Engineer: A phenylalanine sits on a strand of our target, an FAD-binding oxidoreductase from Pseudomonadota, beside a helix rich in hydrophobic residues. A 63-residue minibinder covers both.

Target: RLYPQPEAVSAAVCNFPTLDAAVQSVIGIIQMGVPVARVEFMDAASVRSVNLHSKLTLRETPLLVFEFHGSPAGVQEQAETVQAITAEHGGMDFEWA

Starting binder: QVESEKERLRPKNKSVEVELYRYEDDDGNPVAIVILRNKRGREITLRIFASEEEIEEFKRALQ

The two are predicted to dock like this:
């Protein structure tokens, strides 16, 4: 049976104690060559706005949002590598699904 | 003219090239996009949701 495999899509978020920690994480990710599909940065005020609008309880610190595409194994590898890099720079509350 | 403004940054880490684009969305809100590229040609596009002050701080942290 010839059947194209659909890409897996996953997202991750990670809080940081400072803007600099988030920046250094992104630099580390690109240096490692992790093929993240999408990255977004939110400052603390933007996270607060999201909490109020969407009734969430995210930690109100600089935040990175990642999106991964690929095979299920490829997505897992990207998420684990990104998690390790963010942790290296003081990342907090990393969640991936 | 409504074209985005492009700025090439000089990061401390010379193995990474960084370009910053500033433009306004359809509602007139400022938007910043940072493109990071490594020596092997891999590229990350980063969208920044932050005040203008925090965008400038982001630029300083990259350098």
């Amino acid at each position: 049976r010839l059947y194209p495999q659909p890409e897996a899509v996953s997202a991750a978020v990670c809080n940081f104690p400072t803007l600099d920690a988030a920046v250094q994480s992104v630099i580390g990710i690109i240096q490692m060559g992790v093929p993240v599909a999408r990255v977004e940065f939110m400052d603390a005020a933007s996270v607060r706005s999201v909490n109020l609008h969407s009734k969430l309880t995210l930690r109100e610190t600089p935040l990175l949002v990642f999106e991964f595409h690929g095979s299920p194994a490829g997505v897992q590898e990207q998420a684990e590598t990104v998690q390790a890099i963010t942790a290296e720079h003081g990342g907090m509350d990393f969640e991936w699904a | 003219q409504v074209e985005s403004e492009k700025e090439r940054l000089r990061p401390k880490n010379k193995s990474v090239e960084v370009e910053l684009y500033r433009y306004e969305d359809d509602d007139g809100n400022p938007v910043a996009i940072v493109i990071l590229r490594n020596k092997r040609g891999r590229e990350i596009t980063l969208r920044i949701f932050a005040s203008e002050e925090e965008i400038e701080e982001f630029k300083r942290a990259l350098q």

Analyst: That is target F41. Binder strand 4 pairs with its strand, while binder helix 1 and strand 3 face the target helix. Every structure and binding verdict here is predicted, not measured.

Engineer: Binder R37 grazes target I30, E54 lies against the like-charged target D43, and A61 touches target V23. What's R37->I/E54->K/A61->V likely to do to binding?

Analyst: Likely nothing. K54 adds target L19 and V61 adds L19 and D20, but neither that nor the charge reversal brings a net gain. The starting design remains the template.

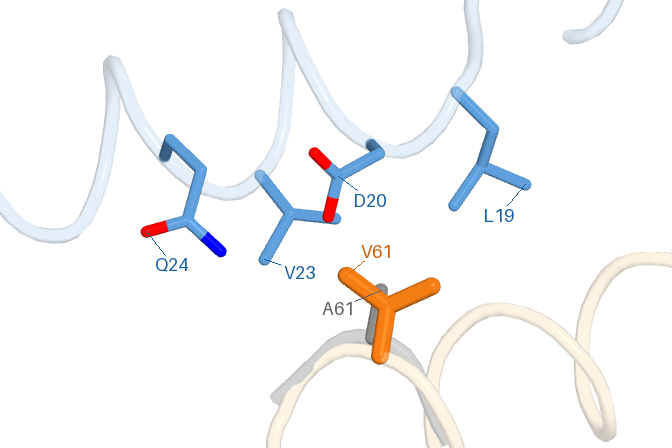
A61->V near target L19, D20, V23 and Q24, with the old side chain gray, the new orange and target residues blue. Here and below, any dashes link polar atoms that lie close in one sampled model; the text counts only contacts that most of the models share.

Engineer: Binder S15 hydrogen-bonds to target Q31, and I44 meets target I29, I30 and V39. Is the S15->I/R37->W/I44->M mutant going to bind worse?

Analyst: No, about equally in the prediction. Binder positions 13 and 15 both release Q31, W37 only grazes I30, and M44 trades I29 for V26. Those polar bonds seem dispensable here.

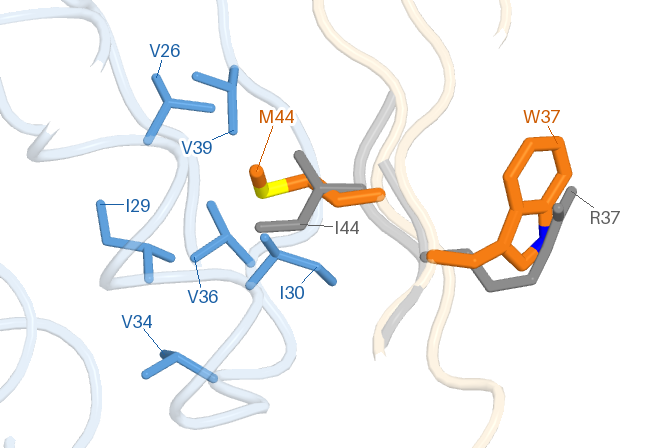
I44->M and R37->W near target V26, I29, I30 and V39.

Engineer: Binder R47 pairs its backbone with target V39 and F41, and F58 rests against target L19, V23 and F41. Assess whether R47->K/E54->L/F58->W damages binding.

Analyst: It does; predicted binding suffers. K47 and W58 keep their partners and L54 adds F41, but binder F49 loses its backbone bonds to target F41 and D43. Crowding may disturb the strand pairing, though no single mutation can be blamed.

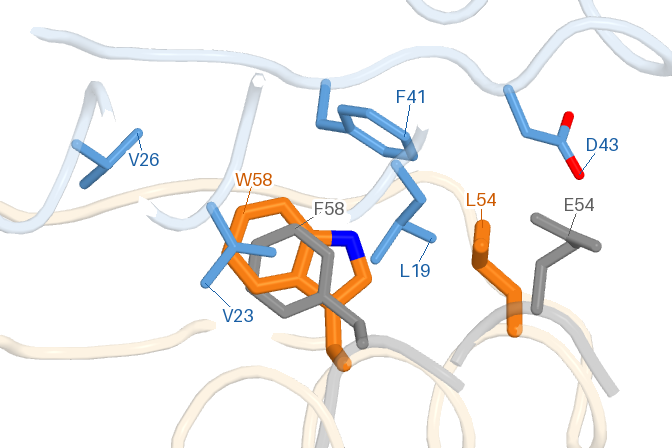
F58->W and E54->L near target L19, V23, F41 and D43.

Engineer: Binder L36 touches target V26 and I30. State whether L36->F is favourable or unfavourable.

Analyst: Unfavourable, as modelled. The ring also reaches target I27, so the contacts don't explain the loss.

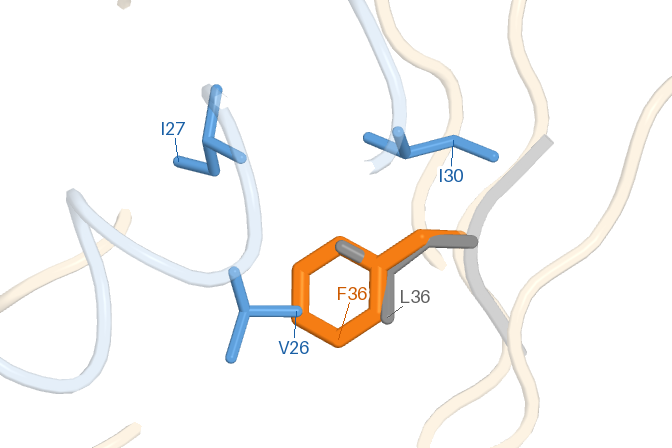
L36->F near target V26, I27 and I30.

Engineer: Binder F49 lies over target E40 and M42, its backbone bonding to F41, D43 and S46. Would you expect F49->M to destabilise the complex?

Analyst: No, stability likely stays the same. Methionine leaves E40 but keeps M42 and the backbone bonds, which probably matter more than the ring.

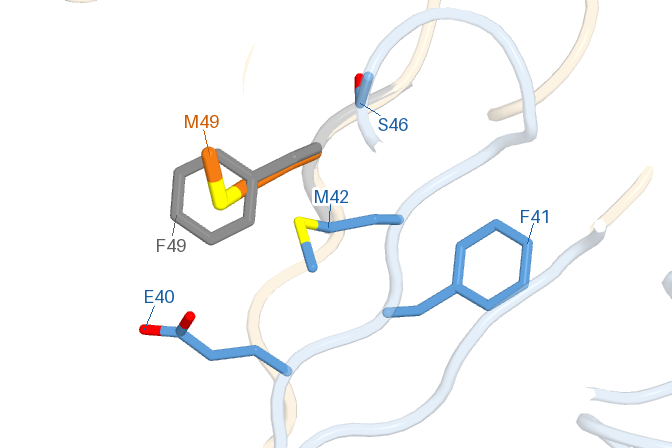
F49->M near target E40, F41, M42 and S46.

Engineer: Binder E57 touches target L19. What's E57->A likely to do?

Analyst: Likely nothing. Alanine hardly reaches L19, suggesting that contact contributes little.

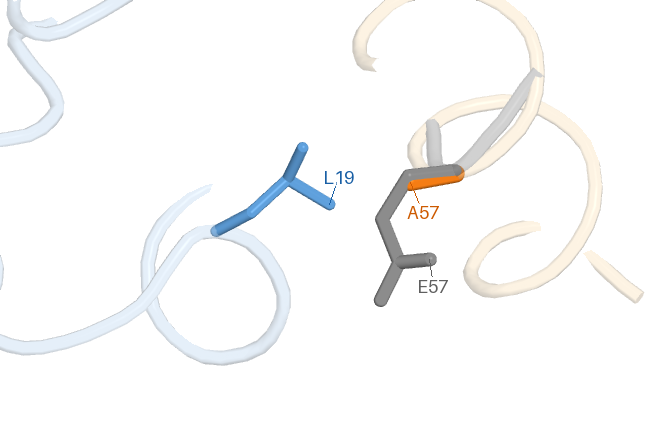
E57->A beside target L19.

Engineer: Is I44->A, at the binder residue facing target I29, I30 and V39, going to bind worse?

Analyst: Yes, it is predicted to. Alanine retains only I30, and binder V16 loses I30. A methyl group is probably too small to cover this hydrophobic patch.

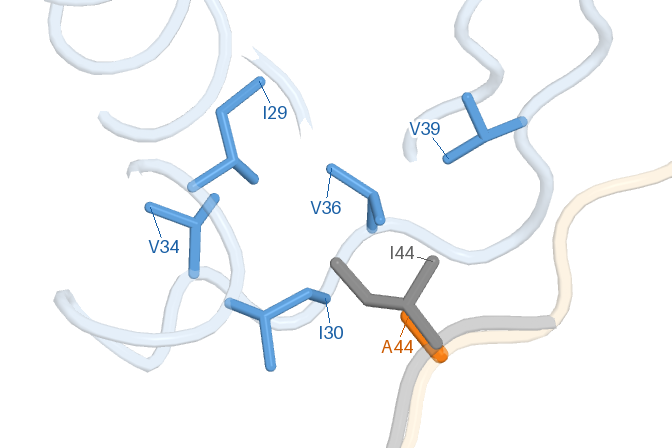
I44->A near target I29, I30 and V39.

Engineer: Binder L36 meets the target helix, F49 the target strand and E54 target D43. Assess whether L36->I/F49->L/E54->A damages binding.

Analyst: It does, by prediction. I36 hardly reaches target V26 and I30, and L49 lacks the backbone bonds to D43 and S46. Both faces seem to loosen, despite a new salt bridge from binder K12 to target D20.

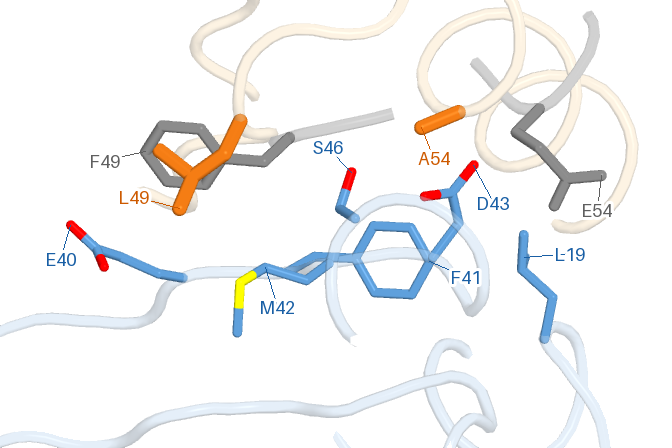
F49->L and E54->A near target L19, E40, M42, D43 and S46.

Engineer: Binder S15 bonds to target Q31. Is S15->T favourable or unfavourable?

Analyst: Neither; it looks neutral in the model. Threonine's hydroxyl can make the same bond, although binder N13 lets go of Q31.

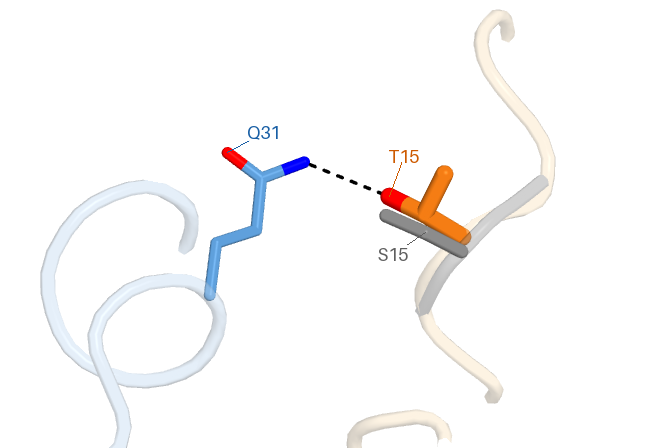
S15->T beside target Q31.

Engineer: Would you expect F49->L alone, over target E40 and M42, to destabilise the complex?

Analyst: No, stability likely holds. Leucine preserves those contacts and the backbone bonds, and binder R47 gains a salt bridge to E40. Leucine alone therefore doesn't account for the earlier triple mutant's decline.

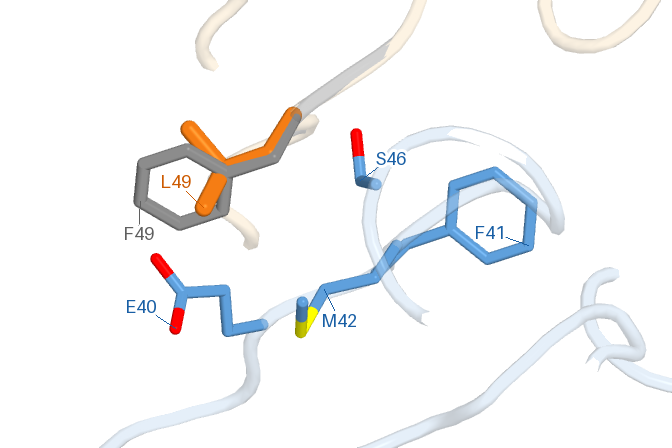
F49->L near target E40, F41, M42 and S46.

Engineer: Binder L46 touches target V39 and E40. What's L46->V likely to do?

Analyst: Likely enhance binding. Valine keeps only V39, so extra contact isn't the reason. Its beta-branched shape suits strands and may steady the pairing. This mutant becomes the template.

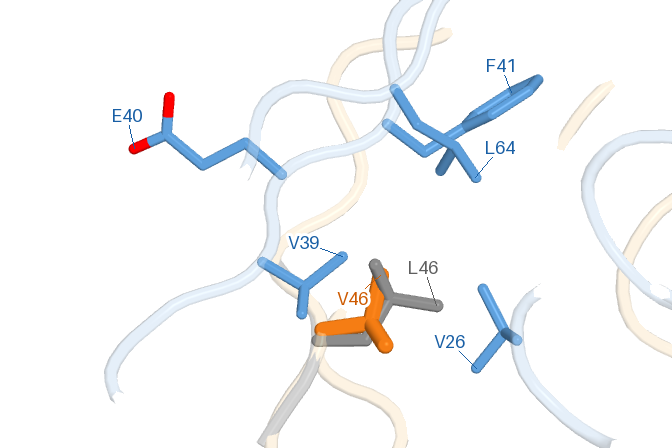
L46->V near target V26, V39, E40 and F41.

Engineer: With V46 in place, is L36->F, facing target V26 and I30, going to bind worse?

Analyst: Yes, the prediction is worse. The ring again adds target I27 without benefit, and the template keeps leucine.

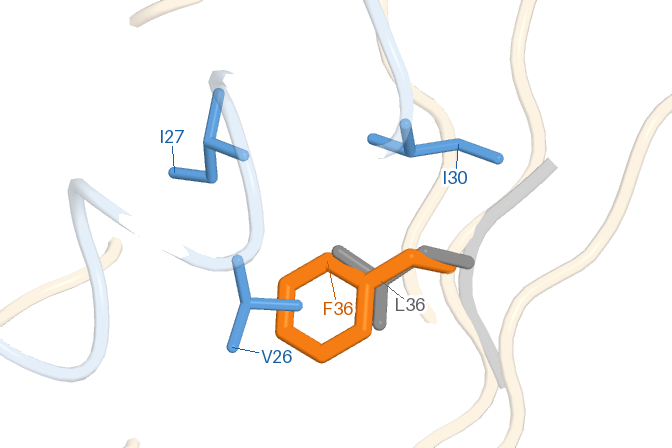
L36->F on the V46 template, near target V26, I27 and I30.

Engineer: Binder I48 touches target F41, while A61 touches target V23 and bonds through backbone to Q24. Assess whether L36->F/I48->L/A61->S damages binding.

Analyst: It doesn't; predicted binding improves. F36 adds I27, L48 keeps F41, S61 hydrogen-bonds to target D20, and binder A50 now reaches F41. Since F36 alone hurts, its companions may compensate or help it fit, but their shares can't be separated. All three join the template.

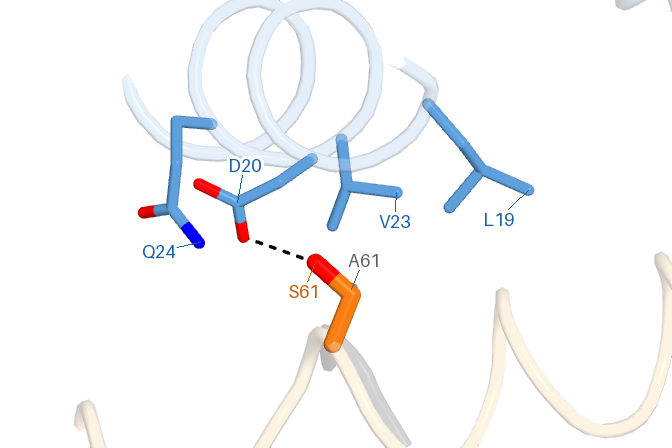
A61->S near target L19, D20, V23 and Q24.

Engineer: Binder I44 still covers target I29, I30 and V39. Is I44->L favourable or unfavourable?

Analyst: Neither, as computed. Leucine covers the same patch, though binder T45 loses a backbone bond to V39 and V16 leaves I30. Sufficient hydrophobic bulk seems to matter more than its shape.

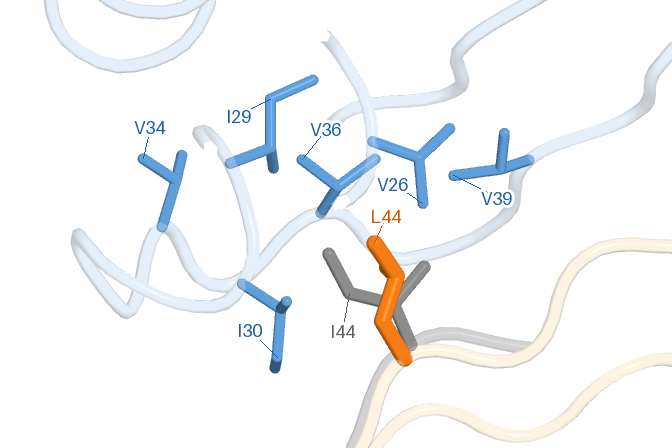
I44->L near target I29, I30 and V39.

Engineer: Binder Q1 has no lasting contact with the target. Would you expect Q1->N to destabilise the complex?

Analyst: No, stability is likely unchanged. Asparagine also stays clear of the interface.

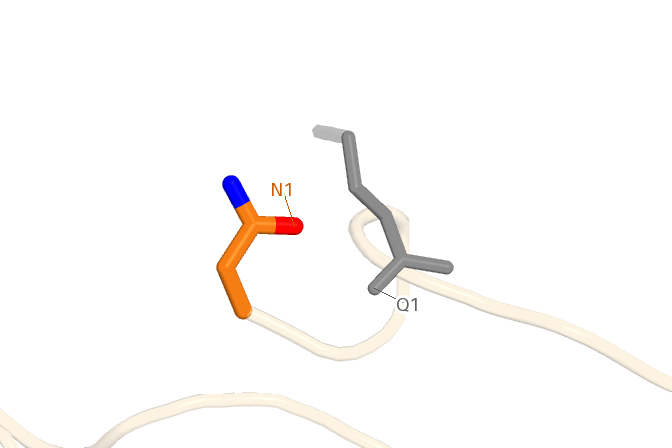
Q1->N, with the old binder overlaid on the new pose and no target residue close enough to draw.

Engineer: Binder F49 lines the target strand, F58 meets target L19, V23 and F41, and S61 bonds to target D20. What's F49->H/F58->V/S61->R likely to do?

Analyst: Likely diminish binding sharply. H49 keeps the pairing and bonds to target E40, but V58 retains only L19, and R61 loses both V23 and the hydrogen bond to D20. Uncovering that hydrophobic surface is a plausible cause, though the mutations aren't separated.

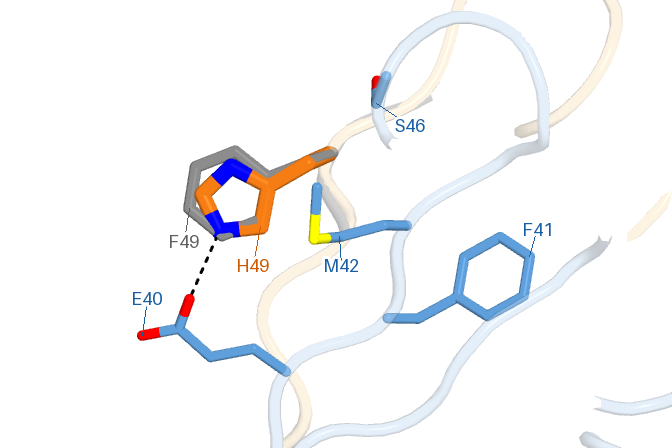
F49->H near target E40, F41, M42 and S46.

Engineer: Is F58->Y alone, against target L19, V23 and F41, going to bind worse?

Analyst: Yes, far worse in the prediction. Tyrosine touches the same residues, so I infer that its hydroxyl is poorly accommodated in these nonpolar surroundings.

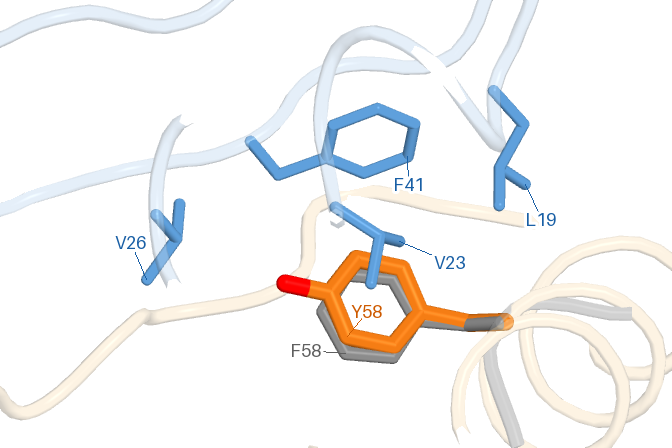
F58->Y near target L19, V23, V26 and F41.

Engineer: Binder T45 bonds through its backbone to target V39, with F58 and S61 against the target helix. Assess whether T45->L/F58->Y/S61->Y damages binding.

Analyst: It does; modelled binding suffers badly. L45 loses the backbone bond, Y58 leaves target F41, and Y61 touches D20 without hydrogen-bonding. Y58 could be enough to explain it.

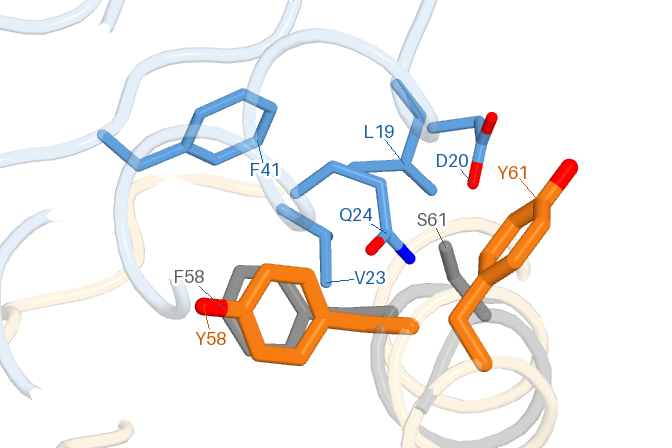
S61->Y and F58->Y near target L19, D20, V23, Q24 and F41.

Engineer: Binder E54 touches target D43. Is E54->F favourable or unfavourable?

Analyst: Strongly unfavourable, as predicted. The ring adds target L19 and F41, yet binder V16 and F36 lose I30, and N13 loses Q31. Its bulk may shift the binder along the site.

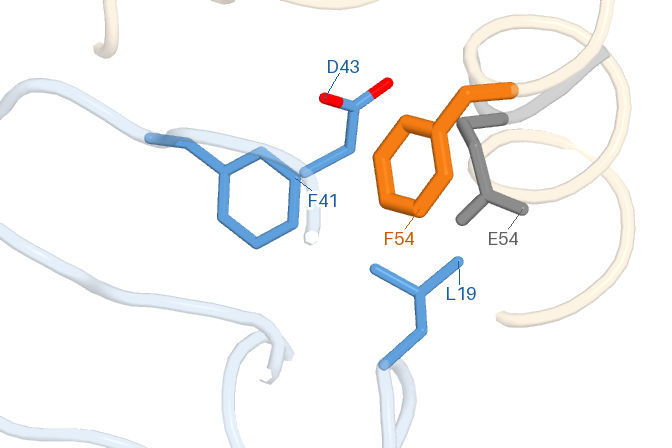
E54->F near target L19, F41 and D43.

Engineer: Which design comes out best, and what does this target want?

Analyst: The template carrying L36->F/L46->V/I48->L/A61->S, with a confidently modelled interface and better predicted binding than the start.

Final binder: QVESEKERLRPKNKSVEVELYRYEDDDGNPVAIVIFRNKRGREITVRLFASEEEIEEFKRSLQ

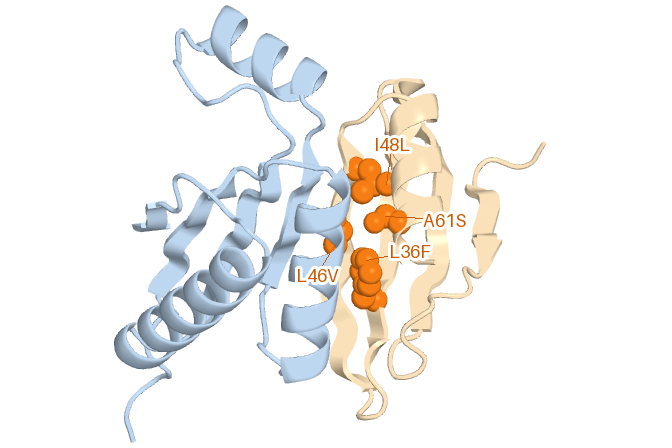
The final complex, with the target pale blue, the binder pale orange and the changed side chains as orange spheres.

Analyst: The predictions favour a binder strand whose backbone pairs with target V39, F41 and D43. Along it, binder position 44 needs a sizeable hydrophobe for target I29, I30 and V39, position 46 prefers valine to leucine, and position 49 accepts phenylalanine, methionine or leucine.

They favour phenylalanine at binder 58, against target L19, V23 and F41. Serine at 61, bonding to target D20, comes as a package with L48 and F36, and that ring helps only as part of the package, if at all. Binder positions 1, 15 and 57 look tolerant. Avoid alanine at 44, tyrosine at 58, phenylalanine at 54, and combinations that break the strand pairing.